The starting design is a nanobody set against the β-strands of the bacterial UPF0235 protein A3G31_00635.

Target sequence: MQKTLLKIKVTPRSSKNEVKELSDGVLRIRLTSPPTEGKANEHLVKFLAEIFNIKKSDIRIVSGFKSREKLVEISAKSIQIPTIKKV

Starting nanobody, numbered sequentially: QVQLVESGGGSVQAGGSLRLSCAASGNTSSIFLMGWFRQAPGKEREGVAALIKSIGRTYYADSVKGRFTVSLDNAKNTVYLQMNSLKPEDTALYYCAALPAEDFYAVRVFGNYDYWGQGTQVTVSA

CDR3 runs alongside one strand, with Tyr105, Val107 and Val109 pairing backbone to backbone with target Lys7, Leu5 and Lys3. Phe32 and Leu33 of CDR1 and Ile52 of CDR2 gather around target Leu5, while Ile55, Arg57 and Tyr59 cover the strands carrying target Val62 and Glu73. All structures and effects here come from computation, not experiment.

## Step 1: Leu33Trp

Leu33Trp is far inferior to the start by the score. The indole still touches target Leu5, but the binder's Phe32 and Val109 lose their hold on that residue, suggesting that the larger ring crowds its neighbours.

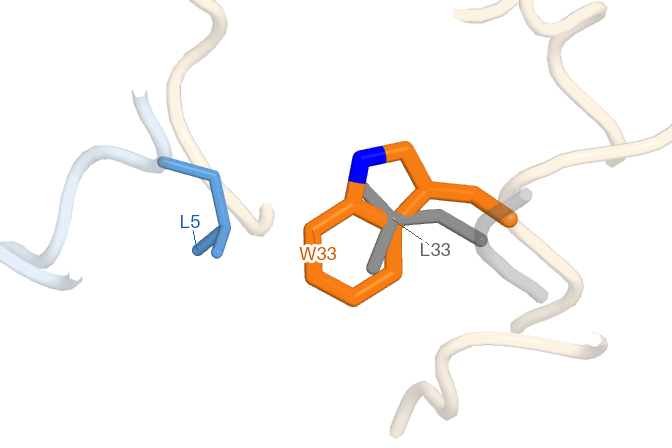
Leu33Trp beside target Leu5, with the old side chain gray, the new one orange and target residues blue. Here and below, any dashes link polar atoms that lie close in one sampled model; the discussion ignores those that don't recur across predictions.

## Step 2: Tyr59Arg, Tyr105Arg

With Tyr59Arg and Tyr105Arg, binding is expected to be much weaker, and no reliable pose emerges. Tyr59 had hydrogen-bonded to target Glu73, and Tyr105 had rested on target Gly25, Val26 and Leu27. That nonpolar patch seems a poor home for a charge, though either mutation could be responsible.

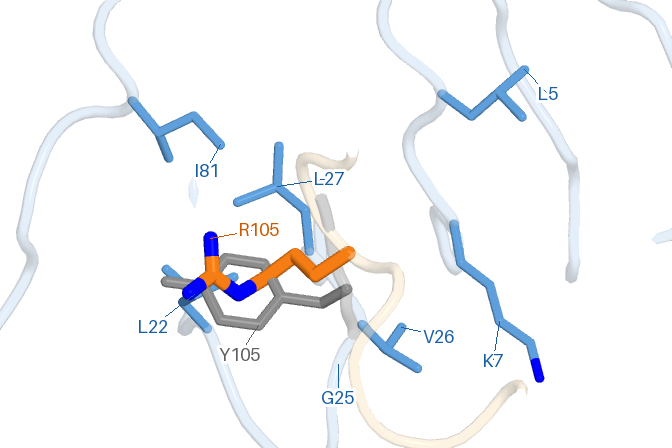
Tyr105Arg with target Lys7, Gly25, Val26 and Leu27.

## Step 3: Asp103Glu

Asp103Glu leaves the score essentially unchanged. The aspartate had no persistent partner, whereas the longer glutamate forms a salt bridge with target Lys86. An exposed ion pair may barely repay the water it displaces. The start remains the parent sequence.

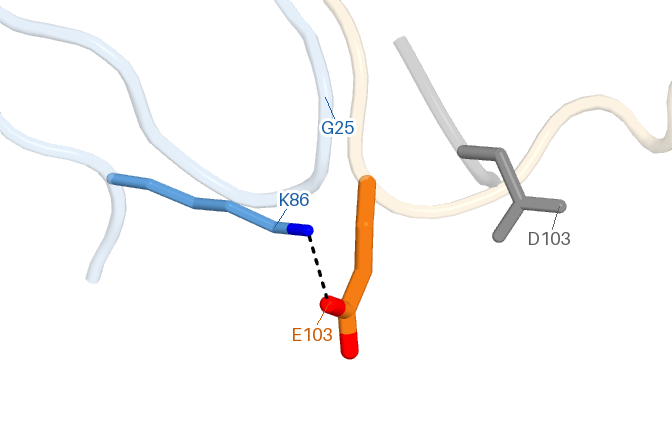
Asp103Glu near target Gly25 and Lys86, with the old binder laid onto the new pose.

## Step 4: Val107Thr, Arg108Phe

Val107Thr with Arg108Phe is expected to give a weaker binder. Threonine keeps the backbone pairing with target Leu5, and phenylalanine settles against target Gln2, which arginine only grazed. These contacts do not explain the decline.

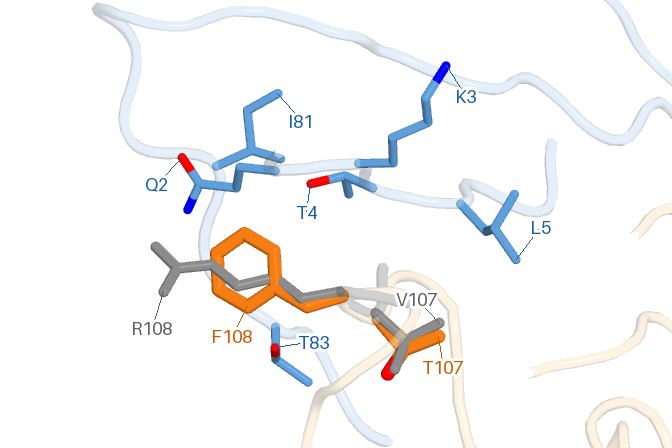
Arg108Phe and Val107Thr along target Gln2, Lys3, Thr4 and Leu5.

## Step 5: Leu33Glu, Arg57His, Ala101Asp

The combination of Leu33Glu, Arg57His and Ala101Asp is inferior by the score. Asp101 trades a backbone hydrogen bond to target Lys7 for a salt bridge, but Glu33 leaves target Leu5, and His57 loses arginine's salt bridge to target Glu73 and packing on Val62. The losses apparently outweigh the new ion pair.

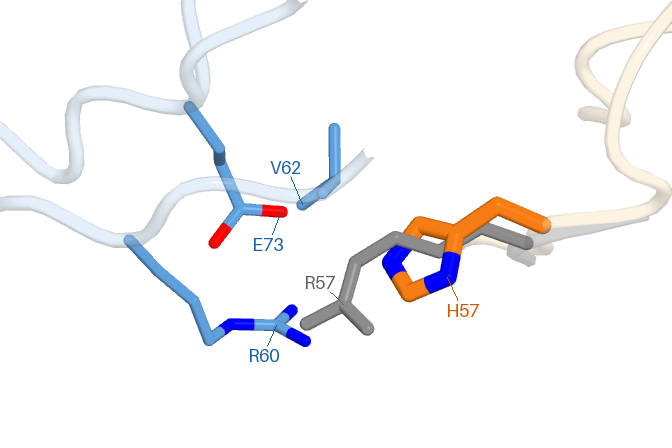
Arg57His with target Arg60, Val62 and Glu73.

## Step 6: Phe32Asp, Tyr105Asp, Arg108Asp

Introducing Phe32Asp, Tyr105Asp and Arg108Asp gives a far weaker predicted binder that cannot be placed with confidence. Phe32 had covered target Leu5 and Leu71, and Tyr105 the patch around target Val26. Small carboxylates are probably poor substitutes for rings on such greasy surfaces.

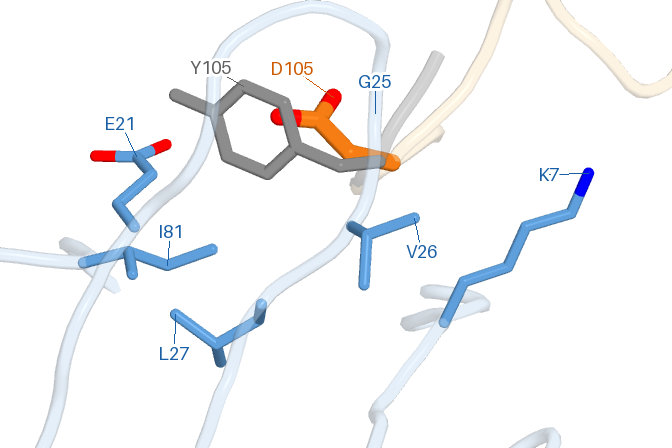
Tyr105Asp with target Lys7, Gly25, Val26 and Leu27.

## Step 7: Ile55Arg, Val107Pro, Arg108Tyr

By the score, Ile55Arg, Val107Pro and Arg108Tyr together are far inferior, and the pose is uncertain. Proline lacks an amide hydrogen, so it could break the pairing with target Leu5. Replacing Ile55, which lay against target Val62 and Ser63, with a charge near target Arg60 may also hurt.

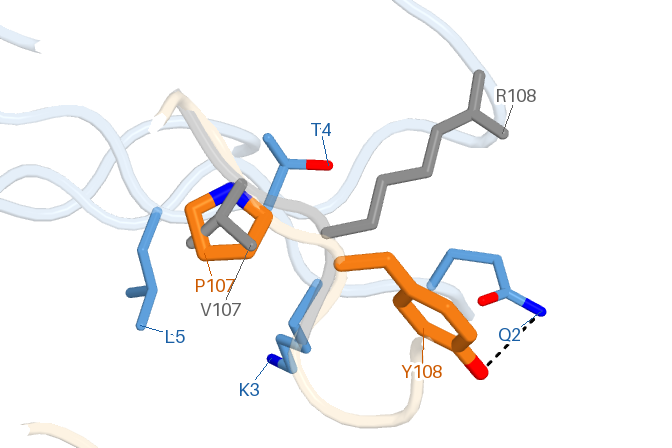
Val107Pro and Arg108Tyr beside target Gln2 through Leu5.

## Step 8: Tyr105Trp, Arg108Pro

Tyr105Trp with Arg108Pro scores about level with the parent sequence, so neither is kept. Tryptophan reaches beyond tyrosine's patch to target Leu6, Leu22, Phe52 and Ile81. Pro108 meets target Gln2, while the binder's Ala106 comes off Ile81. Gains and costs may be cancelling.

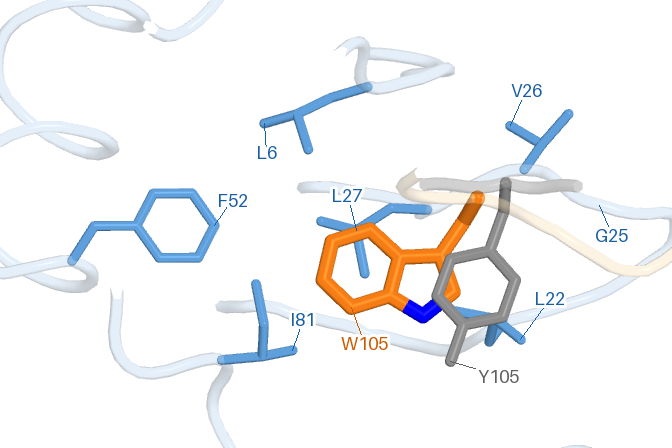
Tyr105Trp among target Leu6, Val26, Leu27, Phe52 and Ile81.

## Step 9: Phe104Tyr, Val107Glu

A weaker binder is expected from Phe104Tyr and Val107Glu. Tyr104 only brushes target Lys7, where phenylalanine had both packing and a backbone hydrogen bond. Glu107 preserves the pairing with target Leu5, although glutamate favors a strand less than valine does. Either could account for the drop.

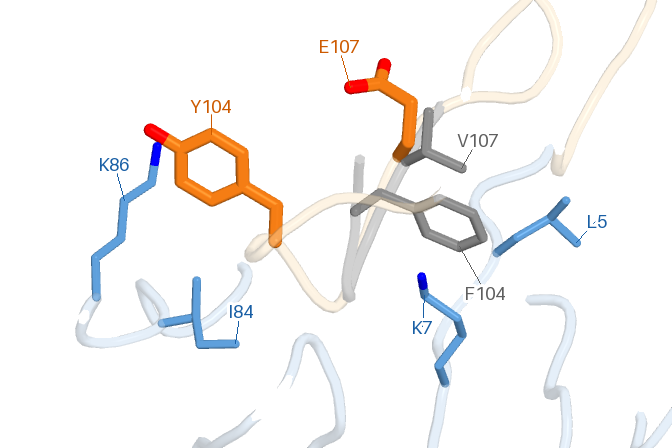
Phe104Tyr and Val107Glu with target Leu5, Lys7, Ile84 and Lys86.

## Step 10: Glu102Arg, Tyr105Trp

Glu102Arg with Tyr105Trp is superior by the score and becomes the parent sequence. Arg102 makes a backbone hydrogen bond to target Lys7, which glutamate scarcely reached. Trp105 again extends to target Leu6, Phe52 and Ile81, although the binder's Phe104 and Ala106 lose some packing. Better filling of this hydrophobic pocket plausibly helps, but the two contributions cannot be separated.

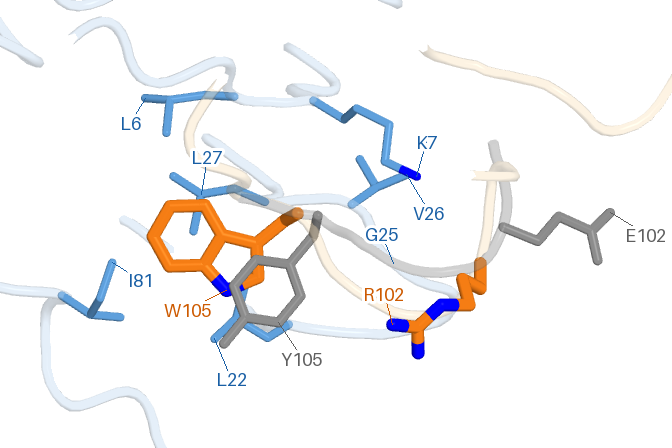
Tyr105Trp and Glu102Arg with target Leu6, Lys7, Val26, Leu27 and Ile81.

## Step 11: Asp103Glu

On the new parent sequence, Asp103Glu makes no appreciable difference to the score and is dropped. Both acids merely skim the target loop around Asp24, no bridge to target Lys86 appears, and the binder's Phe104 loses its hydrogen bond to Lys7.

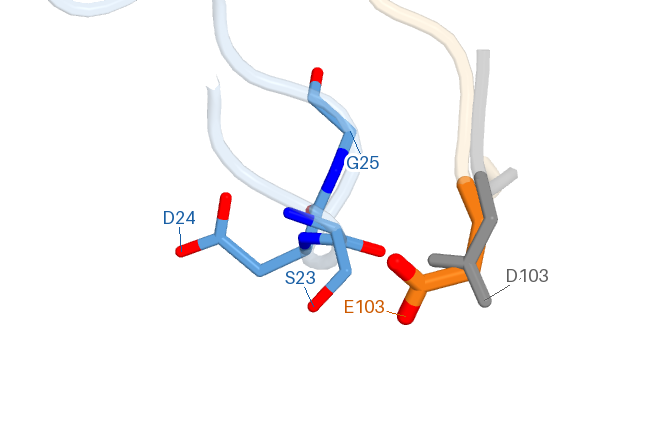
Asp103Glu beside target Ser23, Asp24 and Gly25.

## Step 12: Leu33Gln, Arg57Trp, Phe104Tyr

Leu33Gln, Arg57Trp and Phe104Tyr are expected to weaken binding greatly, and no dependable pose is found. Glutamine puts a polar group where leucine met target Leu5, and tryptophan cannot replace arginine's salt bridge to target Glu73. Both are plausible causes, and Tyr104 may contribute too.

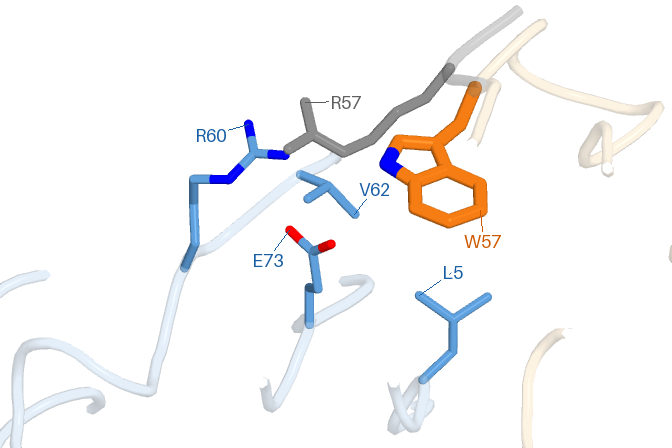
Arg57Trp with target Arg60, Val62 and Glu73.

## Step 13: Tyr59Arg

Alone, Tyr59Arg is far inferior by the score. Arginine keeps tyrosine's packing on target Lys3 and Glu73 and forms a salt bridge with the latter, but it sits close to target Arg60. The binder's Arg57 meanwhile loses both its own bridge and its contact with target Val62. The two arginines seem to compete for one carboxylate in already positive surroundings.

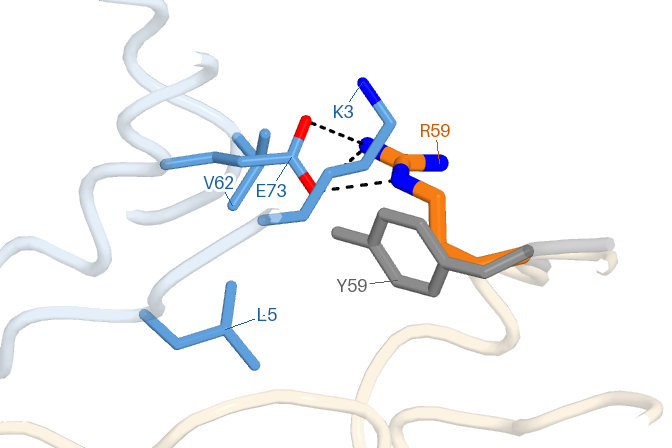
Tyr59Arg with target Lys3, Val62 and Glu73.

## Step 14: Val107Thr

The score barely moves with Val107Thr, and the parent sequence stands. Threonine is β-branched like valine and holds the same backbone pairing with target Leu5. The binder's Phe104 regains packing on target Lys7, to no evident benefit.

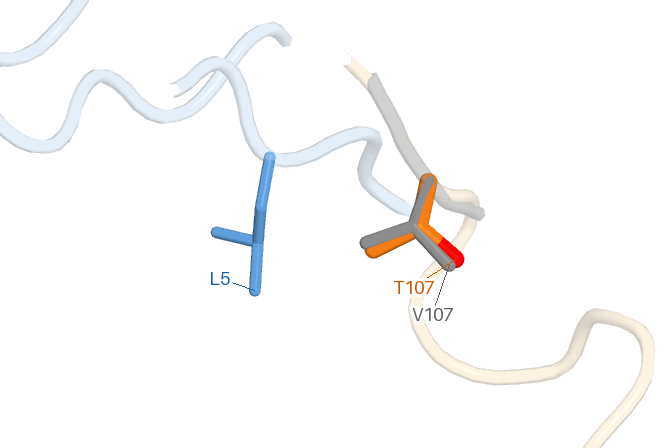
Val107Thr beside target Leu5.

## Step 15: Asp103Glu, Phe104Ile, Ala106Ile

Asp103Glu, Phe104Ile and Ala106Ile yield what is expected to be a stronger binder, and all three are carried forward. Glu103 now rests on target Asp24, and Ile104 retains the backbone hydrogen bond to target Lys7. Ile106 fills space that alanine hardly reached, against target Thr4, Leu6 and Ile81. This added packing is the likeliest explanation, though it is not tested alone.

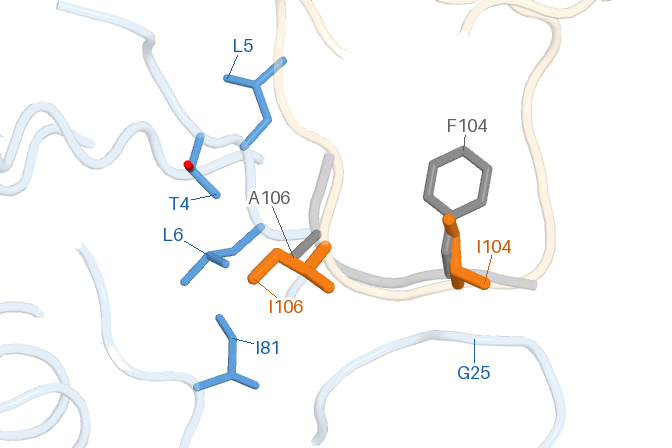
Ala106Ile and Phe104Ile with target Thr4, Leu6, Gly25 and Ile81.

## Step 16: Ile52Met, Tyr59Asn, Val109Ala

Ile52Met, Tyr59Asn and Val109Ala make a design far inferior by the score, with no trustworthy pose. Ile52 had lain on target Leu5 and Leu71, Tyr59 on Lys3 and Glu73, and Val109 on Lys3 and Leu5. Shortening two side chains and making another more flexible probably loosens this whole cluster.

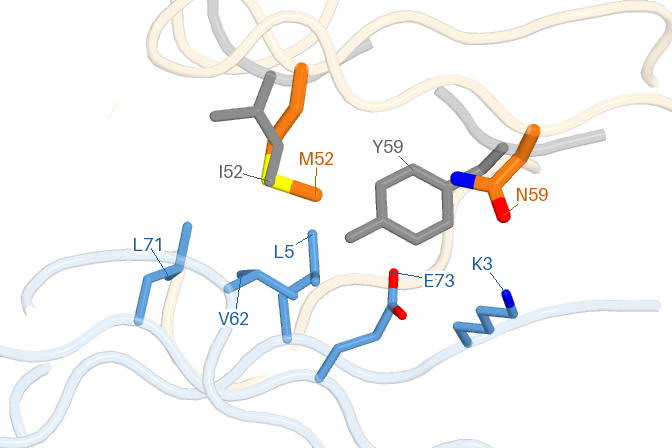
Ile52Met and Tyr59Asn with target Lys3, Leu5, Leu71 and Glu73.

## Step 17: Val107Thr

In this background, Val107Thr is expected to give a stronger binder, and it is kept. The backbone pairing with target Leu5 is unchanged, so the contacts offer no explanation. Since the same mutation was neutral in step 14, its value appears to depend on the neighbouring changes from step 15.

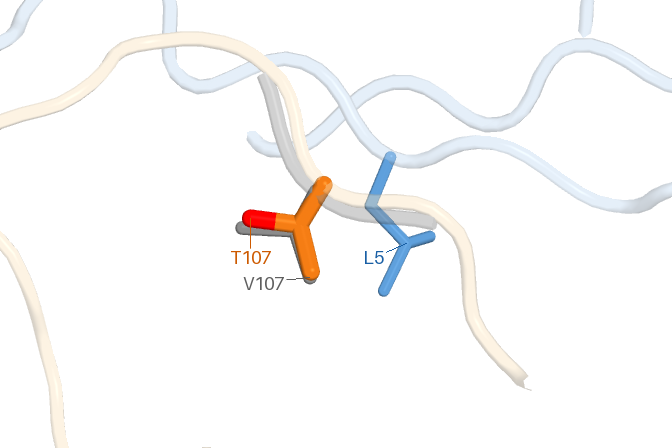
Val107Thr next to target Leu5.

## The final design and what the target wants

The best design carries Glu102Arg, Asp103Glu, Phe104Ile, Tyr105Trp, Ala106Ile and Val107Thr, all in CDR3. It is far superior to the start by the score, and its predicted interface is confident.

Final nanobody: QVQLVESGGGSVQAGGSLRLSCAASGNTSSIFLMGWFRQAPGKEREGVAALIKSIGRTYYADSVKGRFTVSLDNAKNTVYLQMNSLKPEDTALYYCAALPAREIWITRVFGNYDYWGQGTQVTVSA

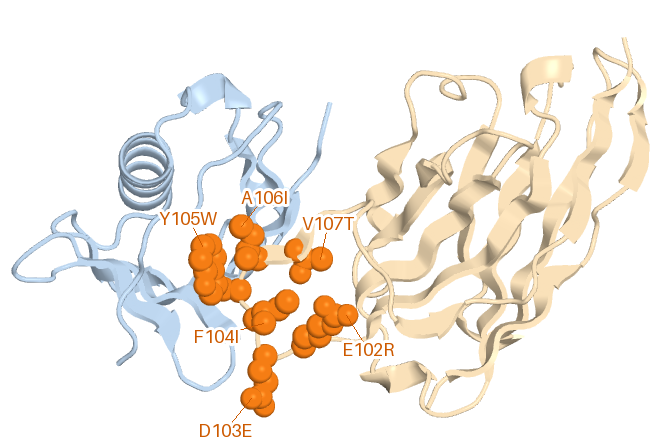
The final complex, with the target pale blue, the binder pale orange and side chains that differ from the start as orange spheres.

The predictions favor a CDR3 that extends the target's sheet, with binder positions 105, 107 and 109 paired to target Lys7, Leu5 and Lys3. Position 107 suits a β-branched residue, with threonine preferred in the final setting. Position 105 suits a large aromatic in the pocket lined by target Leu6, Val26, Leu27, Phe52 and Ile81, with a branched hydrophobe beside it at 106.

Elsewhere they favor keeping the binder's Phe32, Ile52 and Val109 around target Leu5, with Leu33 nearby and Ile55 on target Val62. Target Glu73 seems best served by arginine at 57 and tyrosine at 59. They argue against extra bulk at 33, a second arginine at 59 and, on the weaker evidence of combined mutations, proline at 107 or charges on the hydrophobic patches. A new salt bridge is not in itself enough to improve predicted binding.